Designing a nanobody against a bacterial repressor's sensor domain

The target is the C-terminal sensor domain of a DeoR-like transcriptional repressor from Enterobacteriaceae.

Target sequence: MKRSIAQAAVELVKPGHRIILDSGTTTFEIARMLRQHTDVIAMTNGMNVANALLEAEGVELLMTGGHLRRQSQSFYGDRAEQSLQNYHFDLLFLGVDAIDLDRGEYA

Starting nanobody, the first template, numbered sequentially along the chain: QVQLVESGGGLVQPGRSLRLSCAASGYTLSNALVAWYRQAPGKQRELVASITPRDRIYYADSVKGRFTISRDNGKNTVYLQMNSLKPEDTAVYYCNVVFGDYWGQGTQVTVSS

A model of the two together, with the target as the first chain:
């Protein structure tokens, strides 16, 4: 039976977990699959991920600070990085679709 | 002013090893989420490895078992030890402080028979 990367990743999330989600497309799919989860705290820098979690009533949503990059709809910068320094987490979903680095490459 | 400088790239034969370094100035890496990415010509940049502030480590499947990411906080440096190099590993390798959005200029790794 073939499972997607997002499905496999979501199965790691347990009640009581504090997680970090970046703003990638696979991470967005993980967020959509968290709708039925309960007792989860999720931090993200992605507006797309945050929007997907609006309907996830069992997930407490935290947003990083920082500067918005409109093309990726993501927050970056010193304040975004500082959000991680005070956040204990059990799982990090980074780079499940990490190929999208265009934000640092735009002319 | 934050600078990330990658070094250690070069031309090597398949099966050999290289150690890449990412040294930071103007920023302390010990509490940073740091990643190594690579980009081959004509391909999208891909995540290779990452290390969290609490030393949780991730590797892409294509490099797992061959590459090792590590942190030396005394030198404010993150390393990528690359063993058993293959031609498919040929790329420019970039160091990144992920949520700070700081990037180095990259270091070329070429694996050629």
């Amino acid at each position: 039976m073939k499972r997607s990367i997002a499905q496999a990743a979501v199965e790691l999330v347990k009640p009581g977990h504090r997680i970090i989600l970046d703003s990638g497309t696979t991470t967005f799919e993980i967020a959509r699959m968290l709708r039925q989860h309960t007792d989860v705290i999720a931090m993200t820098n992605g507006m797309n991920v945050a929007n997907a979690l609006l309907e996830a009533e069992g997930v407490e949503l935290l947003m990083t600070g920082g500067h918005l990059r409109r093309q990726s709809q993501s927050f970056y910068g010193d304040r975004a990085e500082q959000s991680l320094q005070n956040y204990h987490f059990d799982l990090l979903f980074l780079g499940v679709d990490a190929i999208d680095l265009d934000r640092g490459e735009y002319a | 002013q934050v600078q990330l400088v990658e070094s250690g790239g070069g031309l090597v034969q398949p099966g050999r090893s290289l150690r890449l370094s990412c040294a930071a100035s103007g920023y302390t890496l010990s509490n940073a989420l740091v990643a190594w990415y690579r980009q081959a010509p004509g391909k999208q940049r891909e995540l290779v490895a990452s290390i969290t502030p609490r030393d949780r480590i991730y590797y892409a499947d294509s490099v797992k078992g061959r590459f090792t990411i590590s942190r030396d906080n005394g030198k404010n440096t993150v390393y990528l030890q690359m063993n058993s190099l293959k031609p498919e590993d040929t790329a420019v390798y970039y160091c990144n402080v992920v949520f700070g959005d700081y990037w180095g200029q990259g270091t070329q790794v070429t694996v050629s028979s």

Every structure and every effect on binding described here was computed with a structure prediction model, not measured in the laboratory.

1. The first variant carried four replacements: N31->H in CDR1, Y58->D in CDR2, and F99->M and G100->V in CDR3. Predicted binding was reduced, so the template stayed as it was. In the template, F99 packed against I20, N45, A80, E81 and L84 of the target, and its backbone hydrogen-bonded to target G77 and E81. The backbone of G100 also bonded to E81, N31 packed on target Q85, and Y58 had no steady contact. The variant could not be placed reliably on the target, so its new contacts are unknown. Losing the aromatic ring of F99 may have hurt, but four replacements came together and none can be singled out.

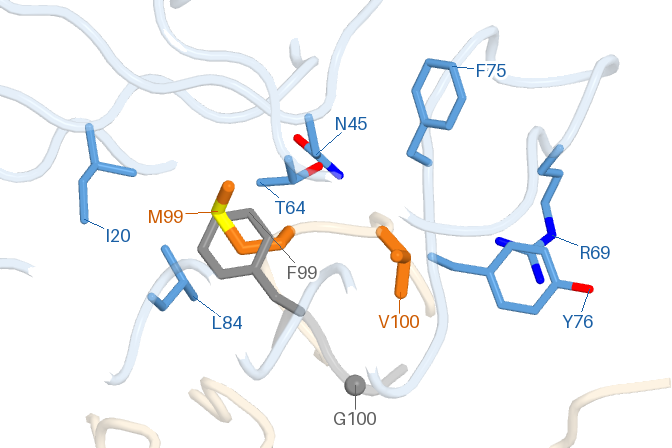
F99->M and G100->V with target residues I20, N45, R69, Y76 and L84; the old side chains are gray, the new ones orange and the target's residues blue. Only one of the repeated predictions is pictured each time, with dashes for its possible hydrogen bonds; a bond that most other predictions lack is treated as absent in the text.

2. Next came I57->N and Y58->F, both in CDR2. Predicted binding was essentially unchanged, and the template was kept. Neither I57 nor Y58 had held a steady contact with the target. Afterwards N57 only grazed target A107, and F58 still touched nothing steadily. The binder shifted a little, bringing its L47 against target L94. Replacing two residues that did little at the interface probably left little to gain or lose.

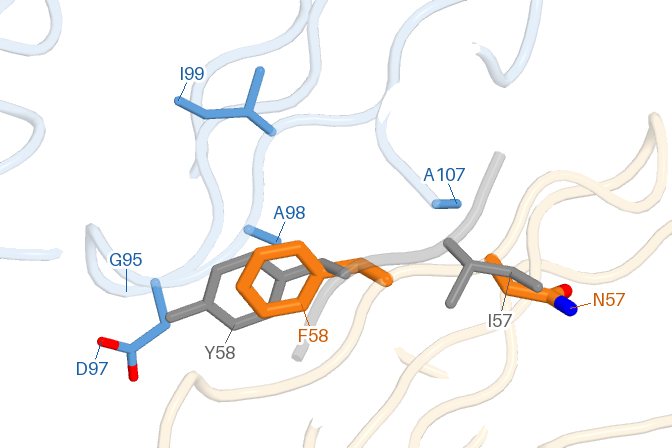
I57->N and Y58->F with target residues D97, I99 and A107.

3. This variant combined N31->R in CDR1, R56->P and Y58->F in CDR2, and D101->G in CDR3. It improved predicted binding and became the new template. R31 lightly touched target E81, Q85 and Y106, while F58 now packed on target I99. There were losses too: R56 had packed on and hydrogen-bonded to target D90, whereas P56 had no steady contact. D101 had formed a salt bridge with target R69; G101 kept only a backbone hydrogen bond to it. Elsewhere, V97 lost its contact with E81, F99 its contact with A80, and Y102 its hydrogen bond to D78. The greasy match between F58 and I99 may have helped, but the gain belongs to the set of four.

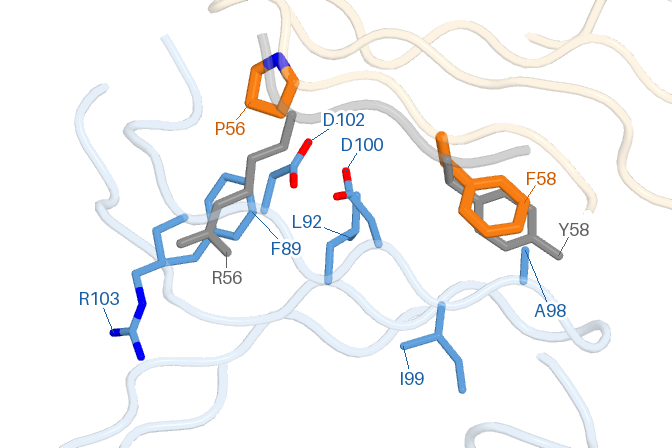
R56->P and Y58->F with target residues I99, D102 and R103.

4. Two replacements were made here, A32->Y in CDR1 and F99->S in CDR3. Predicted binding was greatly reduced, and the template was retained. A32 had only brushed target E81 and Y106. F99 had packed on target I20, D22, N45, E81 and L84, with backbone hydrogen bonds to G77 and E81. No dependable arrangement was found for the variant. Serine is small and polar, so it probably could not replace the ring's greasy contacts, although A32->Y may share the blame.

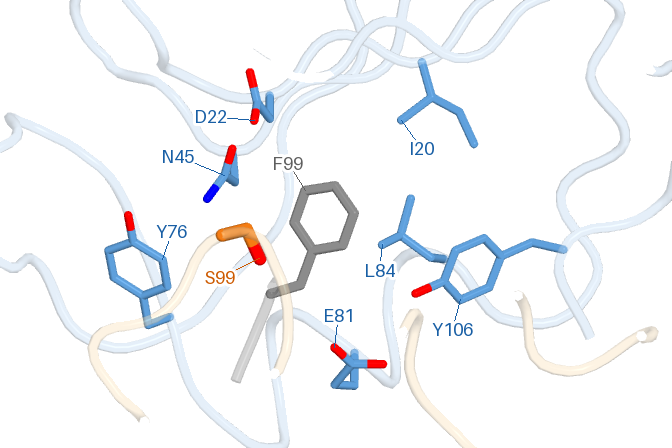
F99->S, with the variant laid onto the earlier design's pose, beside target residues I20, N45, E81 and L84.

5. The replacements in this variant were R31->I and A32->L in CDR1, I57->S in CDR2 and G100->D in CDR3. The result was a large reduction in predicted binding, and the template did not change. Before, the backbone of G100 hydrogen-bonded to target G77 and E81, R31 and A32 made light contacts around E81, and I57 made none that lasted. The model did not settle on a believable pose afterwards. An aspartate at position 100 would bring negative charge towards acidic E81, a plausible penalty, though the other three replacements cannot be excluded.

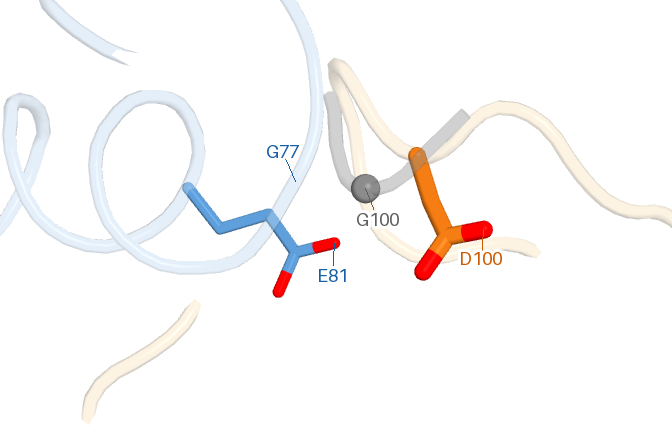
G100->D with target residues G77 and E81.

6. Here S50->G in CDR2 was paired with F99->I in CDR3. Predicted binding again fell greatly, leaving the template in place. S50 had merely grazed target L94, whereas F99 still had its broad packing on I20, D22, N45, E81 and L84. The variant's position on the target was too uncertain to read. Isoleucine is greasy but lacks an aromatic ring, which suggests that greasiness alone may not be enough at position 99. S50->G was not tested separately.

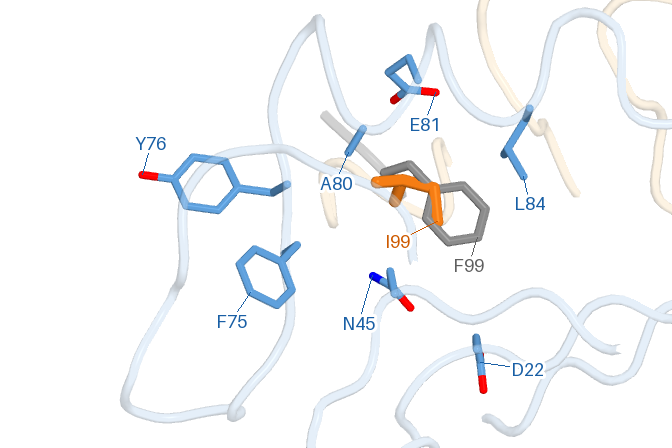
F99->I with target residues D22, N45, E81 and L84.

7. This variant held A32->K in CDR1 with S50->W, T52->Y and R54->W in CDR2. Predicted binding was reduced, and the template was not replaced. Many new contacts did form. K32 made a salt bridge with target E81, W50 packed on F89 and L92, and Y52 packed on L84 and F89 while its side chain hydrogen-bonded to the backbone of L84 and Y87. W54 packed on Q85 and N86 and hydrogen-bonded to N86. The binder shifted, however, and R54's salt bridge with target E105 and backbone bond with Y106 disappeared, as did G100's backbone bond to E81. Losing the charge pairing with E105 may have outweighed the additions, but the contacts do not settle the matter.

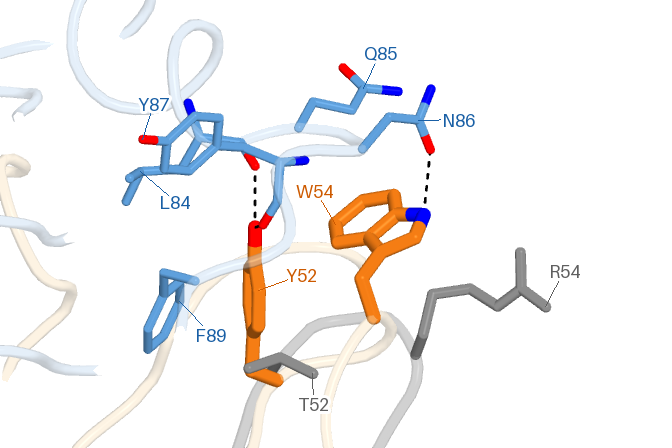
T52->Y and R54->W, with the old binder laid onto the new pose, beside target residues L84, N86, Y87 and F89.

8. A32->S in CDR1 and I57->H in CDR2 were tried together. Predicted binding was improved, and this variant became the template. S32 hydrogen-bonded to target E81, which A32 had only touched lightly. Position 57 had no steady contact before or after. G100 lost its backbone hydrogen bond to E81. A polar serine suits an acidic neighbour, so S32 is the likelier source of the gain, though H57 was not separated from it.

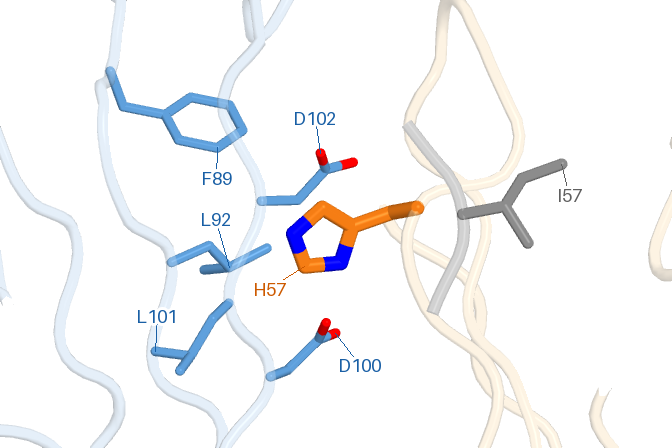
I57->H with target residues F89, L92, L101 and D102.

9. The next set was S50->N, T52->M and F58->I in CDR2, plus F99->K in CDR3. It greatly reduced predicted binding, so the template carried on. F99 had packed on target D22, N45 and L84 and kept its backbone pairing with G77. F58 and S50 had made light contacts, with A98 and I99 and with L94 respectively, and T52 none that was steady. No clear placement emerged for the variant. A charged lysine probably fits poorly where F99 met L84, but four simultaneous changes prevent a firm assignment.

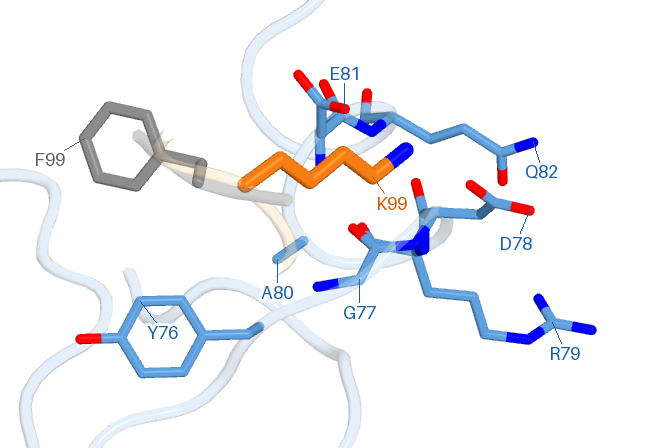
F99->K, with the variant laid onto the earlier design's pose, beside target residues G77, D78, A80 and E81.

10. Two CDR2 replacements followed, T52->W and H57->N. Predicted binding was greatly improved, and the pair entered the template. T52 had lacked a steady contact; W52 packed on target I20, L84 and L101. N57 lightly touched G104. The binder also shifted, so that Y27 packed on target G77 and D78 and P56 on D102, while L33 and P53 gave up contacts with Y106 and R54 gave up its contact with E105. The large aromatic W52 probably gained by covering greasy target residues, although N57 came with it.

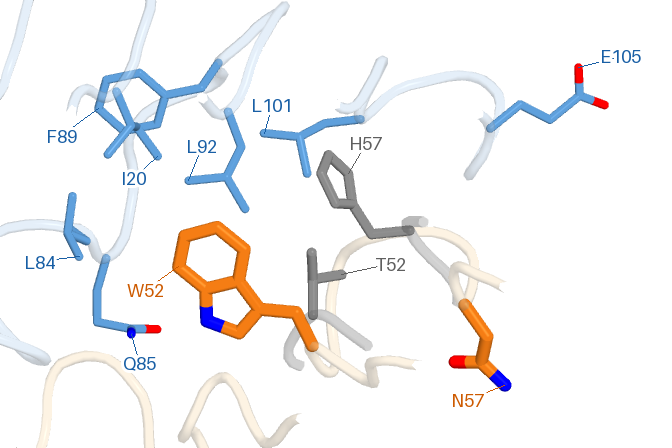
T52->W and H57->N with target residues I20, L84, L101 and E105.

11. A single replacement, D55->V in CDR2, was made. Predicted binding was improved, and V55 was carried forward. D55 had packed on target L101, and V55 touched it only lightly, so the contacts do not show an obvious gain. One possible reason is that an uncharged, greasy side chain is more comfortable than an acid beside leucine.

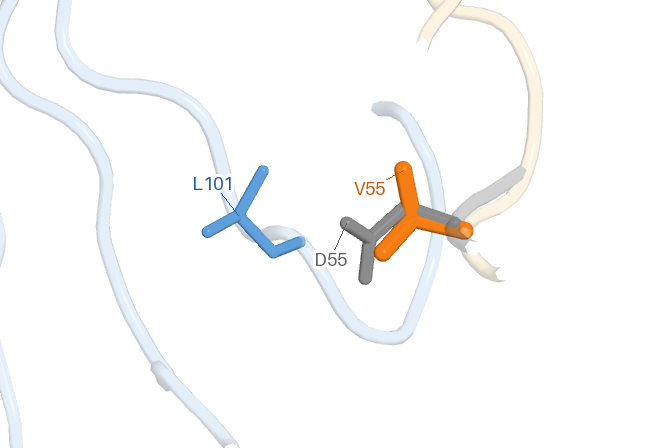
D55->V with target residue L101.

12. N57->Y in CDR2 was tested alone. Predicted binding was greatly reduced, and the template kept N57. N57 had lightly touched target G104, while Y57 reached nothing steadily. The side chain of R54 gained a hydrogen bond to the backbone of target Y87. Against that, Y27 lost both its packing on D78 and its hydrogen bond to the D78 backbone, and R31 no longer packed on Q85. Tyrosine's extra bulk may have disturbed these neighbouring contacts.

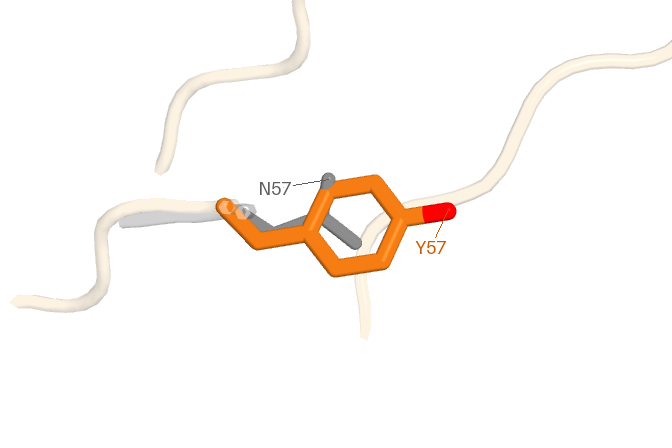
N57->Y, with the old binder laid onto the new pose; no target residue is close enough to be drawn.

13. Another single replacement was F58->N in CDR2. This one, too, greatly reduced predicted binding, and F58 remained in the template. F58 had packed on target I99, G104, E105 and Y106; N58 kept only I99. L47 gained packing on L94 and V55 on L101, but Y27 again lost its hold on D78 and R31 its contact with Q85. The smaller, polar asparagine probably could not cover the surface that the ring had covered.

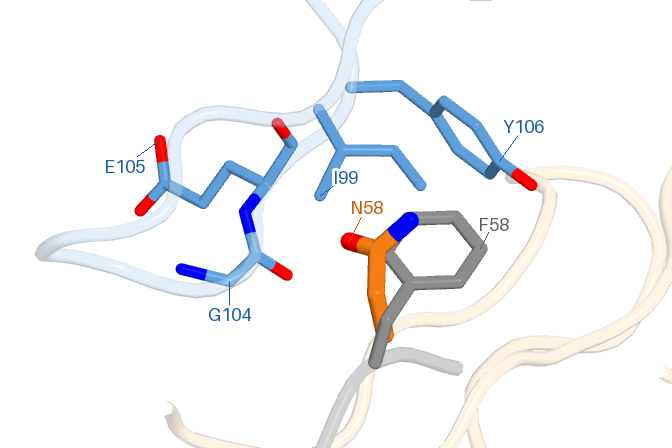
F58->N with target residues I99, G104, E105 and Y106.

14. F58->T in CDR2 was joined by G100->Y in CDR3. Predicted binding dropped greatly, and the template stood. T58 still packed on target I99 and G104 but lost E105 and Y106. Y100 preserved the backbone pairing with G77 and added packing on G77 and D78. R54 gained a side-chain hydrogen bond to the backbone of L84, and V55 packed on L101, while Y27 lost its contacts with D78 and E81. The loss of the ring at position 58 is a likely contributor, given the previous variant; the share due to Y100 is unknown.

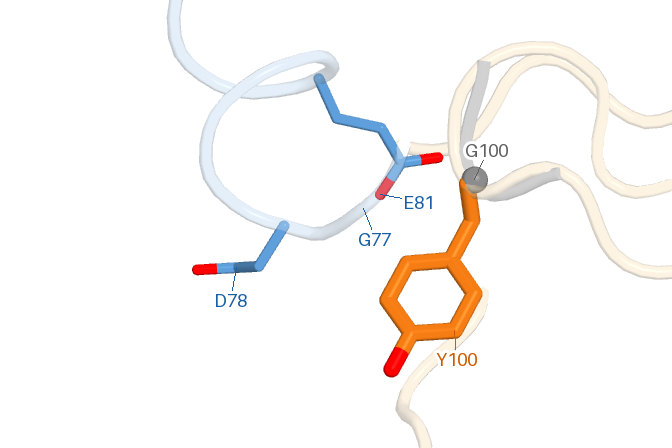
G100->Y with target residues G77, D78 and E81.

15. Four positions changed in this variant: R31->N in CDR1, and W52->R, P56->R and F58->Y in CDR2. Predicted binding was greatly reduced, so none was adopted. R31's salt bridge with target D78 was lost, and N31 only brushed Q85. W52 had packed on I20, L84 and L101; R52 instead hydrogen-bonded through its side chain to the backbone of L84. P56 had packed on D102 and R103, but R56 held nothing steadily, and Y58 barely met I99. The binder shifted, Y27 released D78, and L47 released D97, although G100 regained its backbone bond to E81. Exchanging greasy aromatic packing for charge at position 52 is one plausible cause among several.

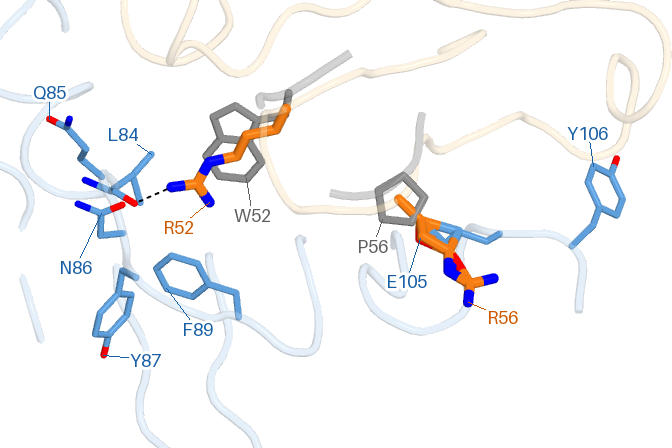
W52->R and P56->R with target residues L84, Y87, F89, E105 and Y106.

16. W52->R and F58->Y, both in CDR2, were then tested as a pair. Predicted binding was greatly reduced, and the template was unchanged. R52 packed on target F89 instead of I20, L84 and L101, and Y58 had no steady contact. The binder shifted again, with the same losses at Y27 and L47 and the same gain at G100. This pair was therefore enough for a large loss without changes at positions 31 and 56. Losing W52's greasy packing probably mattered, but the pair does not separate it from F58.

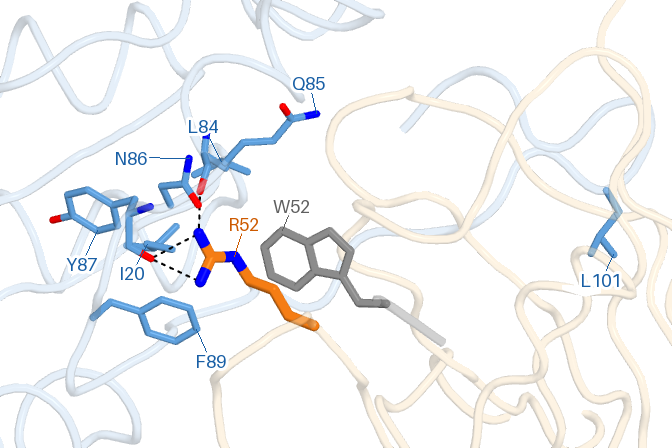
W52->R with target residues I20, L84, F89 and L101.

The best design overall was the template set by D55->V, with predicted binding greatly improved over the starting nanobody. It differs from the start by N31->R, A32->S, T52->W, D55->V, R56->P, I57->N, Y58->F and D101->G.

Final nanobody: QVQLVESGGGLVQPGRSLRLSCAASGYTLSRSLVAWYRQAPGKQRELVASIWPRVPNFYADSVKGRFTISRDNGKNTVYLQMNSLKPEDTAVYYCNVVFGGYWGQGTQVTVSS

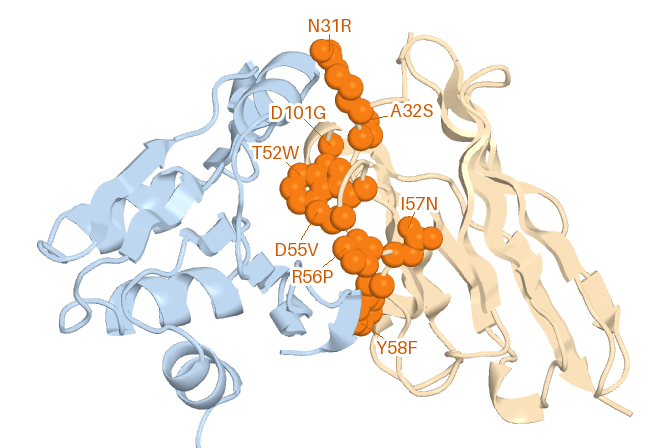
The whole final complex, with the target in pale blue, the binder in pale orange and the side chains that differ from the start as orange spheres.

What this target wants from a binder, as far as the predictions favor it, is aromatic side chains over its greasy patches and polar or positive ones beside its acids. At position 99, phenylalanine sits among target I20, N45, L84 and L92; methionine, serine, isoleucine and lysine all appeared in weakened variants, though never alone. At 52, tryptophan covers I20, L84 and L101, and variants with tyrosine, methionine or arginine there did worse, again with other changes present. At 58, phenylalanine spans I99 to Y106, and the single change to asparagine supports keeping it.

Near the acids, R31 pairs with D78 and S32 with E81. Charge is no guarantee, since the variant with K32 weakened despite its salt bridge to E81. Small residues are favored at 57, where tyrosine alone was costly, and at 100, where valine, aspartate and tyrosine all came in weakened sets. Valine at 55 was favored over aspartate on its own. P56 and G101 arrived in an improved set, so their separate value remains open. Finally, Y27 should be left free to hold D78: that contact vanished in every weakened variant of the final design.